Mutating a minibinder against a DUF2241 domain-containing protein

The target is a DUF2241 domain-containing protein from Desulfonatronum thiosulfatophilum.

Target sequence: MNAETELQTLIATMKPSLHAQPYVFCSIDEVVFARLPFIPLGTFHEPEGVTIIATREQASDSGLEFDMSWACVTLEVRSSLMAVGFLALITARLARTGISVKPVSAFQHDQLFVPW

Starting binder sequence: DDLDEELEELKKLLKKLKMNLKSIDDVAKQMAKAADNEDNKEDKEKRRRIYFKILKAFADLIADFIDEVEKEIEEAEEKEEKKEKKDKKDKKN

Backbone model:
């Protein structure tokens, strides 16, 4: 199966699934991260601090600061790191409709965060 | 032989695309019938609106792929027709 056929197959089988809760992105220091009373949806350690993805409720309950809320859409098709242009195609189409997107490519599925 | 296999694969792909489009359209229709919710009505309406926009964008994307695959099928069928006419002509000679 070549890259173009794989892309067509992913489009033919993908289904978006919207999470029920709004999410936020926070940048916190390592001490705050180590003491979080919850497990974030995702984390990424950066020189400036730890980026976490949490529900808005989790962040608010812990007194964390965030800028805006995001809806999380999981693409219900197995993520393919080899698929050429899958996320690029989807994010470009969403951008054409005025939807800003933060994509996160996880091992099993791709996630799309769009403004709430 | 190779052309027959390509045509059959394209028809299978087209069927999958149409099935996925119908599935997404059905979800969008169900979301359009959303019931009231007493708790945090504003967030529910925002979530419903975002979900509908996302589903429509995905449906439009799938529809574009359907159009592309239908074109590929038409081109393959035209090639098959020309090959059949050529084979008939060669047999007559």
């Amino acid at each position: 199966m070549n890259a173009e056929t794989e892309l067509q197959t992913l489009i033919a089988t993908m289904k978006p699934s919207l999470h029920a809760q709004p999410y936020v992105f926070c940048s916190i220091d390592e001490v705050v991260f180590a003491r979080l009373p919850f497990i974030p949806l995702g984390t990424f350690h950066e020189p400036e601090g730890v980026t976490i993805i949490a529900t808005r409720e989790q962040a608010s309950d812990s007194g964390l600061e965030f800028d805006m809320s995001w809806a999380c859409v999981t693409l219900e098709v197995r993520s393919s790191l080899m698929a050429v242009g899958f996320l690029a195609l989807i994010t470009a189409r969403l951008a054409r409709t005025g939807i800003s997107v933060k994509p996160v490519s996880a091992f099993q599925h791709d996630q799309l965060f769009v403004p709430w | 032989d190779d052309l027959d296999e390509e045509l059959e694969e394209l028809k299978k792909l087209l069927k999958k695309l149409k099935m996925n489009l119908k599935s997404i359209d059905d979800v969008a229709k169900q979301m359009a019938k959303a019931a009231d919710n007493e708790d945090n009505k504003e967030d529910k309406e925002k979530r419903r609106r975002i979900y509908f926009k996302i589903l429509k964008a995905f449906a439009d994307l799938i529809a574009d792929f359907i159009d592309e695959v239908e074109k590929e099928i038409e081109e393959a069928e035209e090639k098959e027709e020309k090959k059949e006419k050529k084979d008939k002509k060669d047999k007559k000679n």

All structures and binding outcomes described here are predicted by computer, and none has been measured at the bench.

Round 1 makes the binder mutations Y51E and F65T, and the result is predicted to bind better than the start. E51 lies against target L18, as the tyrosine did. The smaller T65 keeps contact with target Q8 and I11 but no longer reaches L89. Elsewhere, binder R47 gains hydrogen bonds to the backbone of target L18 and H19, which may contribute, though neither mutation can be credited alone. This design becomes the current lead.

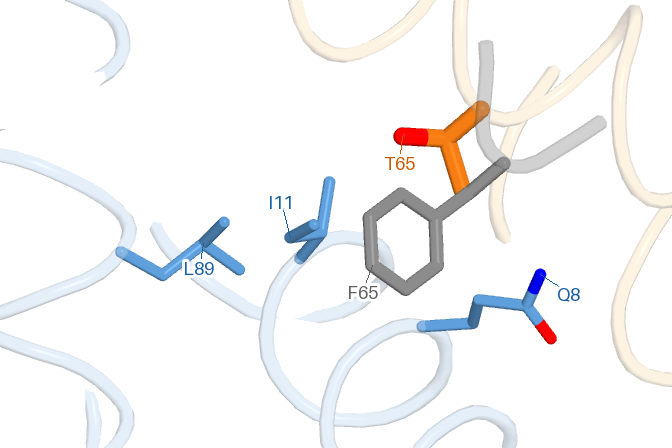
F65T with target Q8, I11 and L89, showing the old side chain in gray, the new one in orange and target residues in blue. Each close-up shows one of several predicted models, with close polar atoms joined by dashes; the text follows the consensus of the predictions, so the two can differ.

Round 2 pairs L17V with E68K and comes out far behind in the prediction. In the current lead, L17 rests on target I11 and A12, while E68 hydrogen-bonds to target Q8 and sits near the like charge of target E4. A lysine might relieve that repulsion, but the mutant cannot be placed reliably on the target, so its contacts offer no explanation.

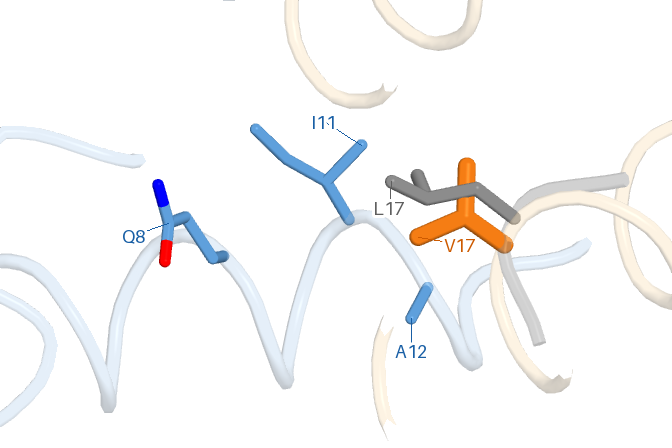
L17V with target Q8, I11 and A12.

In round 3, L17I and D64F give a design predicted to bind far worse, again with an uncertain binding arrangement. Phenylalanine cannot form the salt bridge that binder D64 makes with target R93. Isoleucine, like valine, branches close to the backbone and may fit target I11 and A12 less well than leucine. Either change could be responsible.

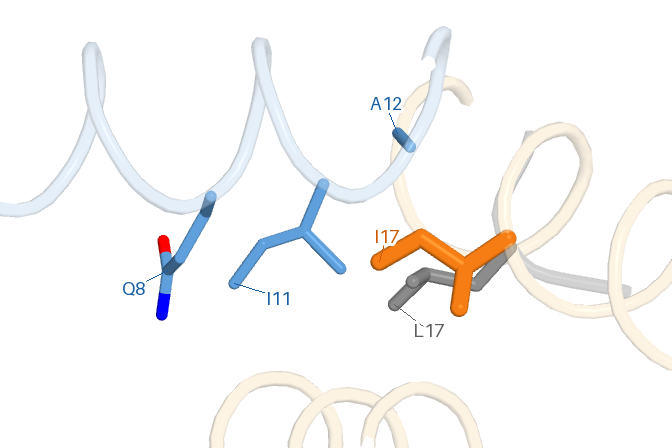
L17I beside target Q8, I11 and A12.

Round 4 tries N20I and E68N, which fall far behind the current lead in the prediction. Binder N20 hydrogen-bonds to the backbone of target I11, A12 and M14, something an isoleucine side chain cannot do. That loss is a plausible cause, but E68 changes too, and there is no dependable model of the complex to inspect.

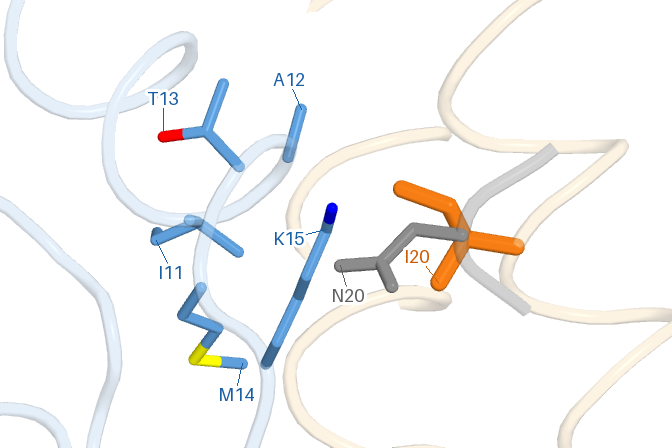
N20I with target residues I11 through K15.

With L13Y and F58M, the round 5 design is predicted to bind much worse. Binder Y13 adds a hydrogen bond to the backbone of target Q8 and touches A12 in place of T9. Binder F58 sits among target M14, P16, L75 and I90, and methionine loses the contact with I90. A flexible chain may fill this hydrophobic pocket less well than a ring, although the bulkier Y13 may also carry a cost.

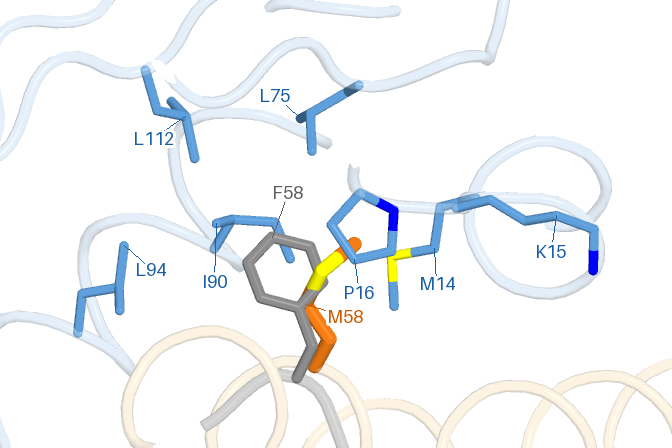
F58M among target M14, P16, L75 and I90.

Round 6 adds M31I and E72Q to the round 1 design and comes out ahead in the prediction. Binder E72 hydrogen-bonds to target Q8 but lies close to the negative charge of target E4. The neutral Q72 hydrogen-bonds to E4 instead, which plausibly turns a repulsion into an attraction. Position 31 has no persistent target contact on either side of this change, though an indirect effect is possible. Both mutations enter the current lead.

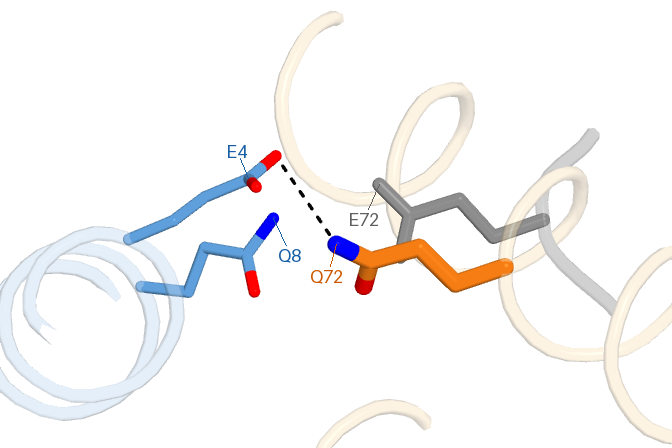
E72Q with target E4 and Q8.

Round 7 introduces E51L and K53L, and the design is predicted to bind worse. L51 still meets target L18, but L53 only grazes target I99, where the longer lysine lay against it. Binder N20 and S23 also lose hydrogen bonds to target K15. Making these side chains more hydrophobic brings no new packing.

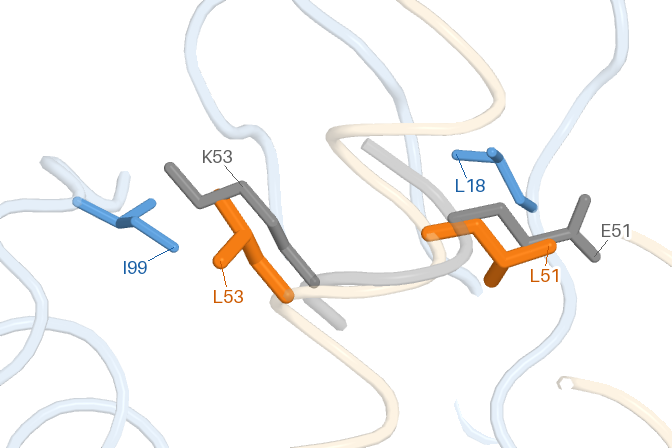
E51L and K53L with target L18 and I99.

L13F and L17A, in round 8, put the design far behind in the prediction. Binder F13 extends its contacts to target A12, but A17 loses target I11 and only brushes A12. Nearby, binder N20 loses its hydrogen bond to the backbone of target I11. Every replacement of L17 so far accompanies a large setback, suggesting that leucine's shape matters, although each comes with a second mutation.

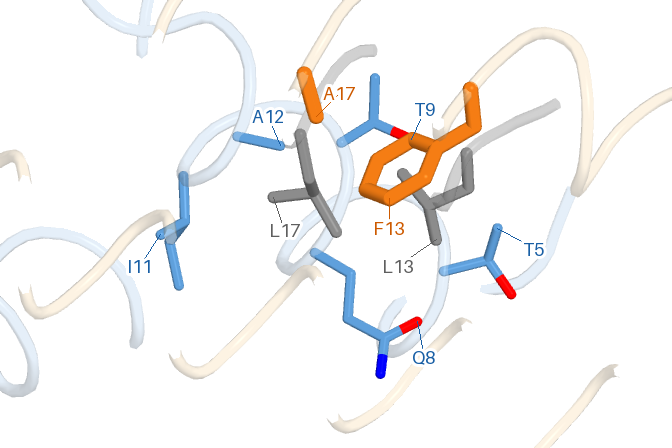
L13F and L17A with target Q8, T9, I11 and A12.

Round 9 combines E51Q and Q72M, leaving predicted binding about the same. Q51 keeps the contact with target L18, while M72 gives up the hydrogen bond to target E4 and lightly touches Q8. This hints that removing the negative charge at position 72 matters more than making that bond. The current lead stands.

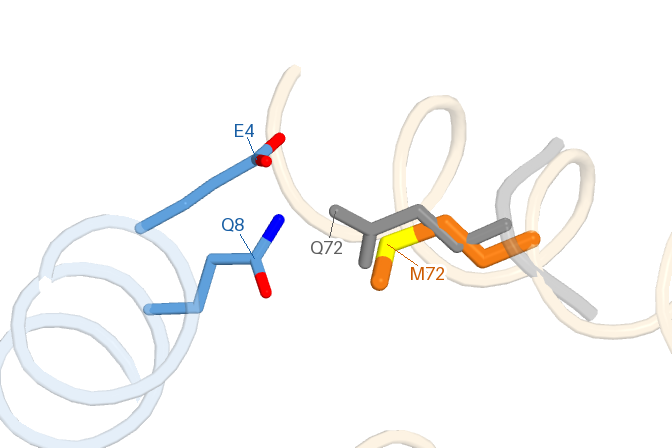
Q72M near target E4 and Q8.

Round 10, with K16A and E51F, also comes out about level in the prediction. Binder position 16 makes only glancing contact with target A12 in either form. F51 spreads across target P16, S17 and L18, while other contacts around P16 are both gained and lost. Broader contact need not be an advantage, and the pair is not adopted.

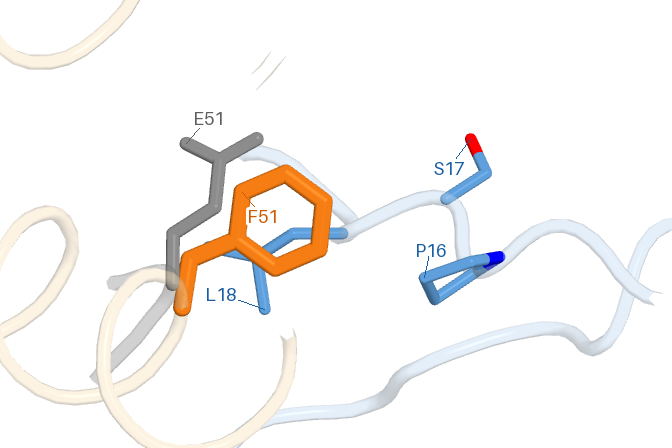
E51F with target P16, S17 and L18.

In round 11, K16A is paired with K46M, and the design is predicted to bind better. Binder K46 lies against target W116, whereas M46 also reaches target L18 and A71, a nonpolar patch suited to an uncharged, flexible side chain. Binder R49 gains hydrogen bonds to the backbone of target P115 and W116, although binder D43 loses its salt bridge with target R56. A16 still only skims target A12, so methionine seems the likelier contributor, but it is not tested alone. Both mutations join the current lead.

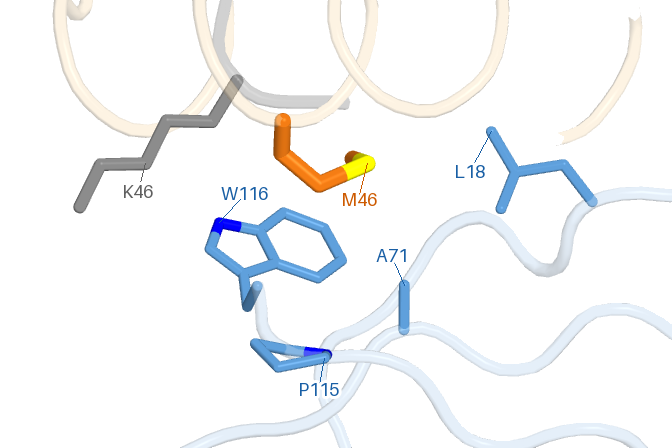
K46M with target L18, A71, P115 and W116.

Round 12 makes L61D and I62K, and the prediction places it far behind. In the current lead, L61 nestles against target I11, L89 and R93, and I62 against target I11 and M14. The mutant has no reliable placement on the target. Burying charges in this largely hydrophobic area is probably costly, even with target R93 as a possible partner for the aspartate.

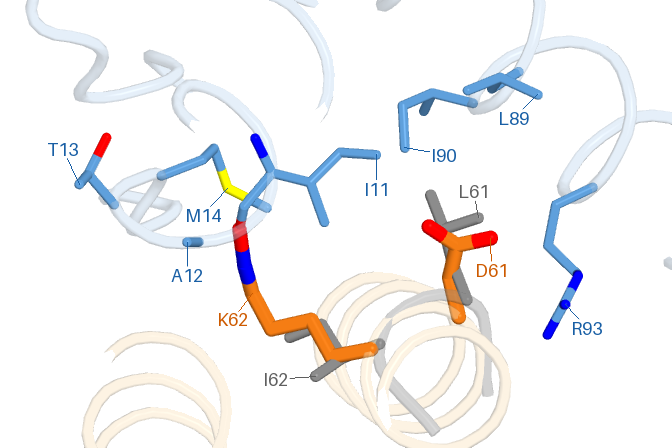
L61D and I62K with target I11, M14, L89 and R93.

The round 13 design carries N20Q and E51F and is predicted to bind worse. Glutamine, longer by one methylene group, keeps the hydrogen bond to the backbone of target M14 but loses those to I11 and A12. F51 reaches target L18, which E51 no longer steadily touches in the current lead, while binder M46 loses target L18 and A71. Either local disturbance could matter.

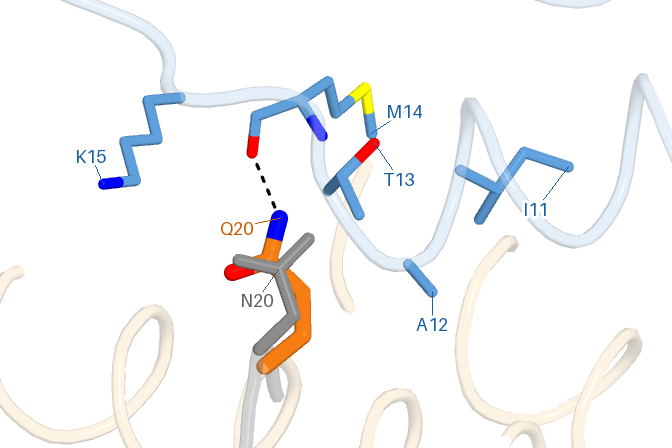
N20Q with target I11, A12 and M14.

Round 14 tests N37K with E51F and comes out behind in the prediction. Binder position 37 makes no lasting target contact with either side chain. F51 again meets target L18, and binder R49 loses its hydrogen bond to the backbone of target P115. These modest changes do not clearly explain the outcome.

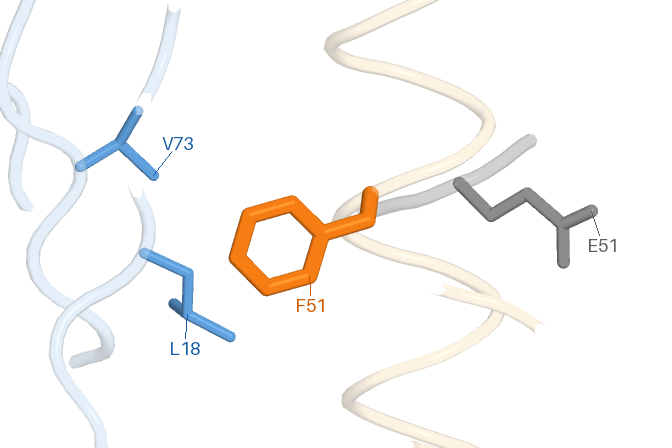
E51F beside target L18 and V73.

N20Q and I50H, in round 15, yield a design predicted to bind worse. Here Q20 hydrogen-bonds to the backbone of target I11, A12 and K15, but not M14. H50 trades contact with target L18 for contact with W116 and hydrogen bonds to the backbone of P115 and W116. Binder D43 loses target W116 and binder M46 loses target L18, so the new bonds may come at the expense of existing interactions.

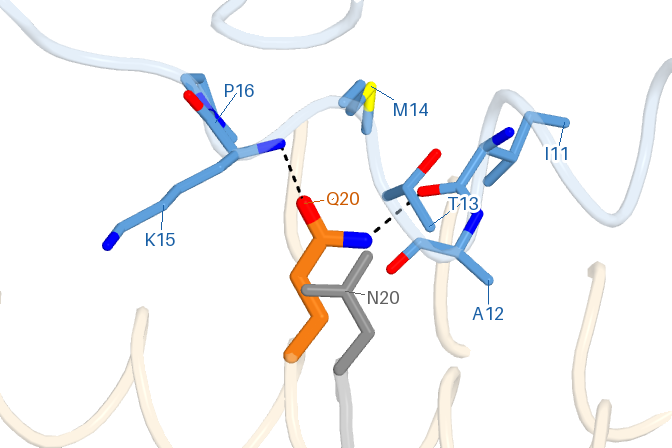
N20Q with target residues I11 through P16.

Round 16 combines N20Q with A34V and trails the current lead in the prediction. Neither residue at binder position 34 stays in touch with the target. Q20 again keeps only the backbone hydrogen bond to target M14, and binder M46 loses target L18 and A71. With three different partner mutations, N20Q gives the same outcome, which suggests that asparagine's shorter reach suits this site.

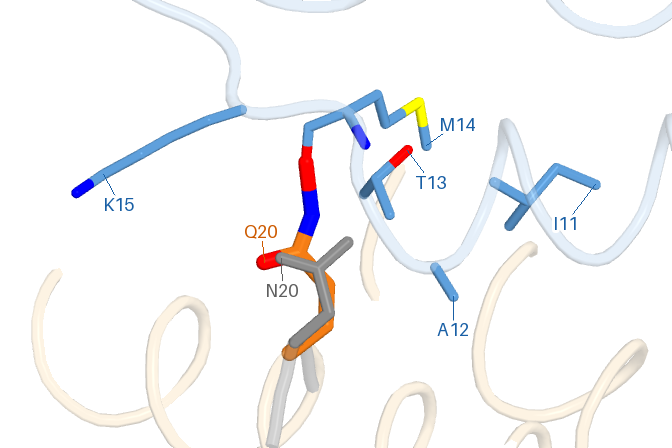
N20Q alongside target I11, A12, T13, M14 and K15.

The best design overall is that of round 11, carrying K16A, M31I, K46M, Y51E, F65T and E72Q. It is predicted to bind far better than the start, and its interface is modelled with confidence.

Final binder sequence: DDLDEELEELKKLLKALKMNLKSIDDVAKQIAKAADNEDNKEDKEMRRRIEFKILKAFADLIADTIDEVEKQIEEAEEKEEKKEKKDKKDKKN

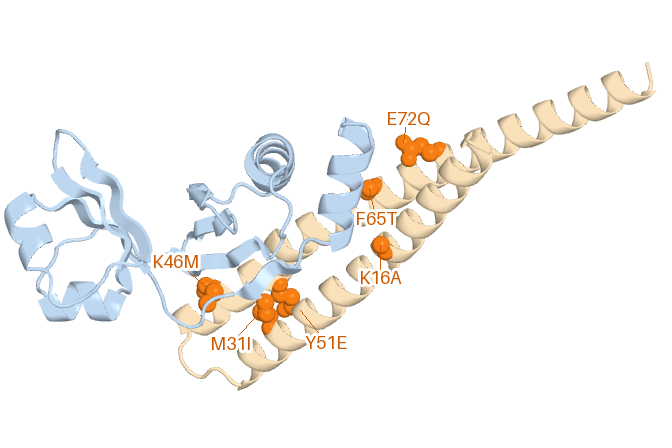
The whole final complex, with the target in pale blue, the binder in pale orange and side chains that differ from the start as orange spheres.

Against this target, the predictions favor a hydrophobic center presented by two binder helices. This means leucine at 17 against target I11 and A12, phenylalanine at 58 in the pocket around target M14, P16, L75 and I90, and nonpolar residues at 61 and 62. Beside that center they favor asparagine at 20 to hydrogen-bond to the target backbone, and aspartate at 64 opposite target R93. Toward the edges, the preferred design has methionine at 46 against target L18, A71 and W116, a long side chain at 53 reaching target I99, threonine at 65, and an uncharged residue at 72 near target E4.

The predictions disfavor charges at binder positions 61 and 62, smaller or beta-branched residues at 17, and longer or nonpolar residues at 20, and they show no benefit from leucine or phenylalanine at 51. Because every round changes two residues, each of these preferences is an inference, best supported at positions 17 and 20, where several rounds agree.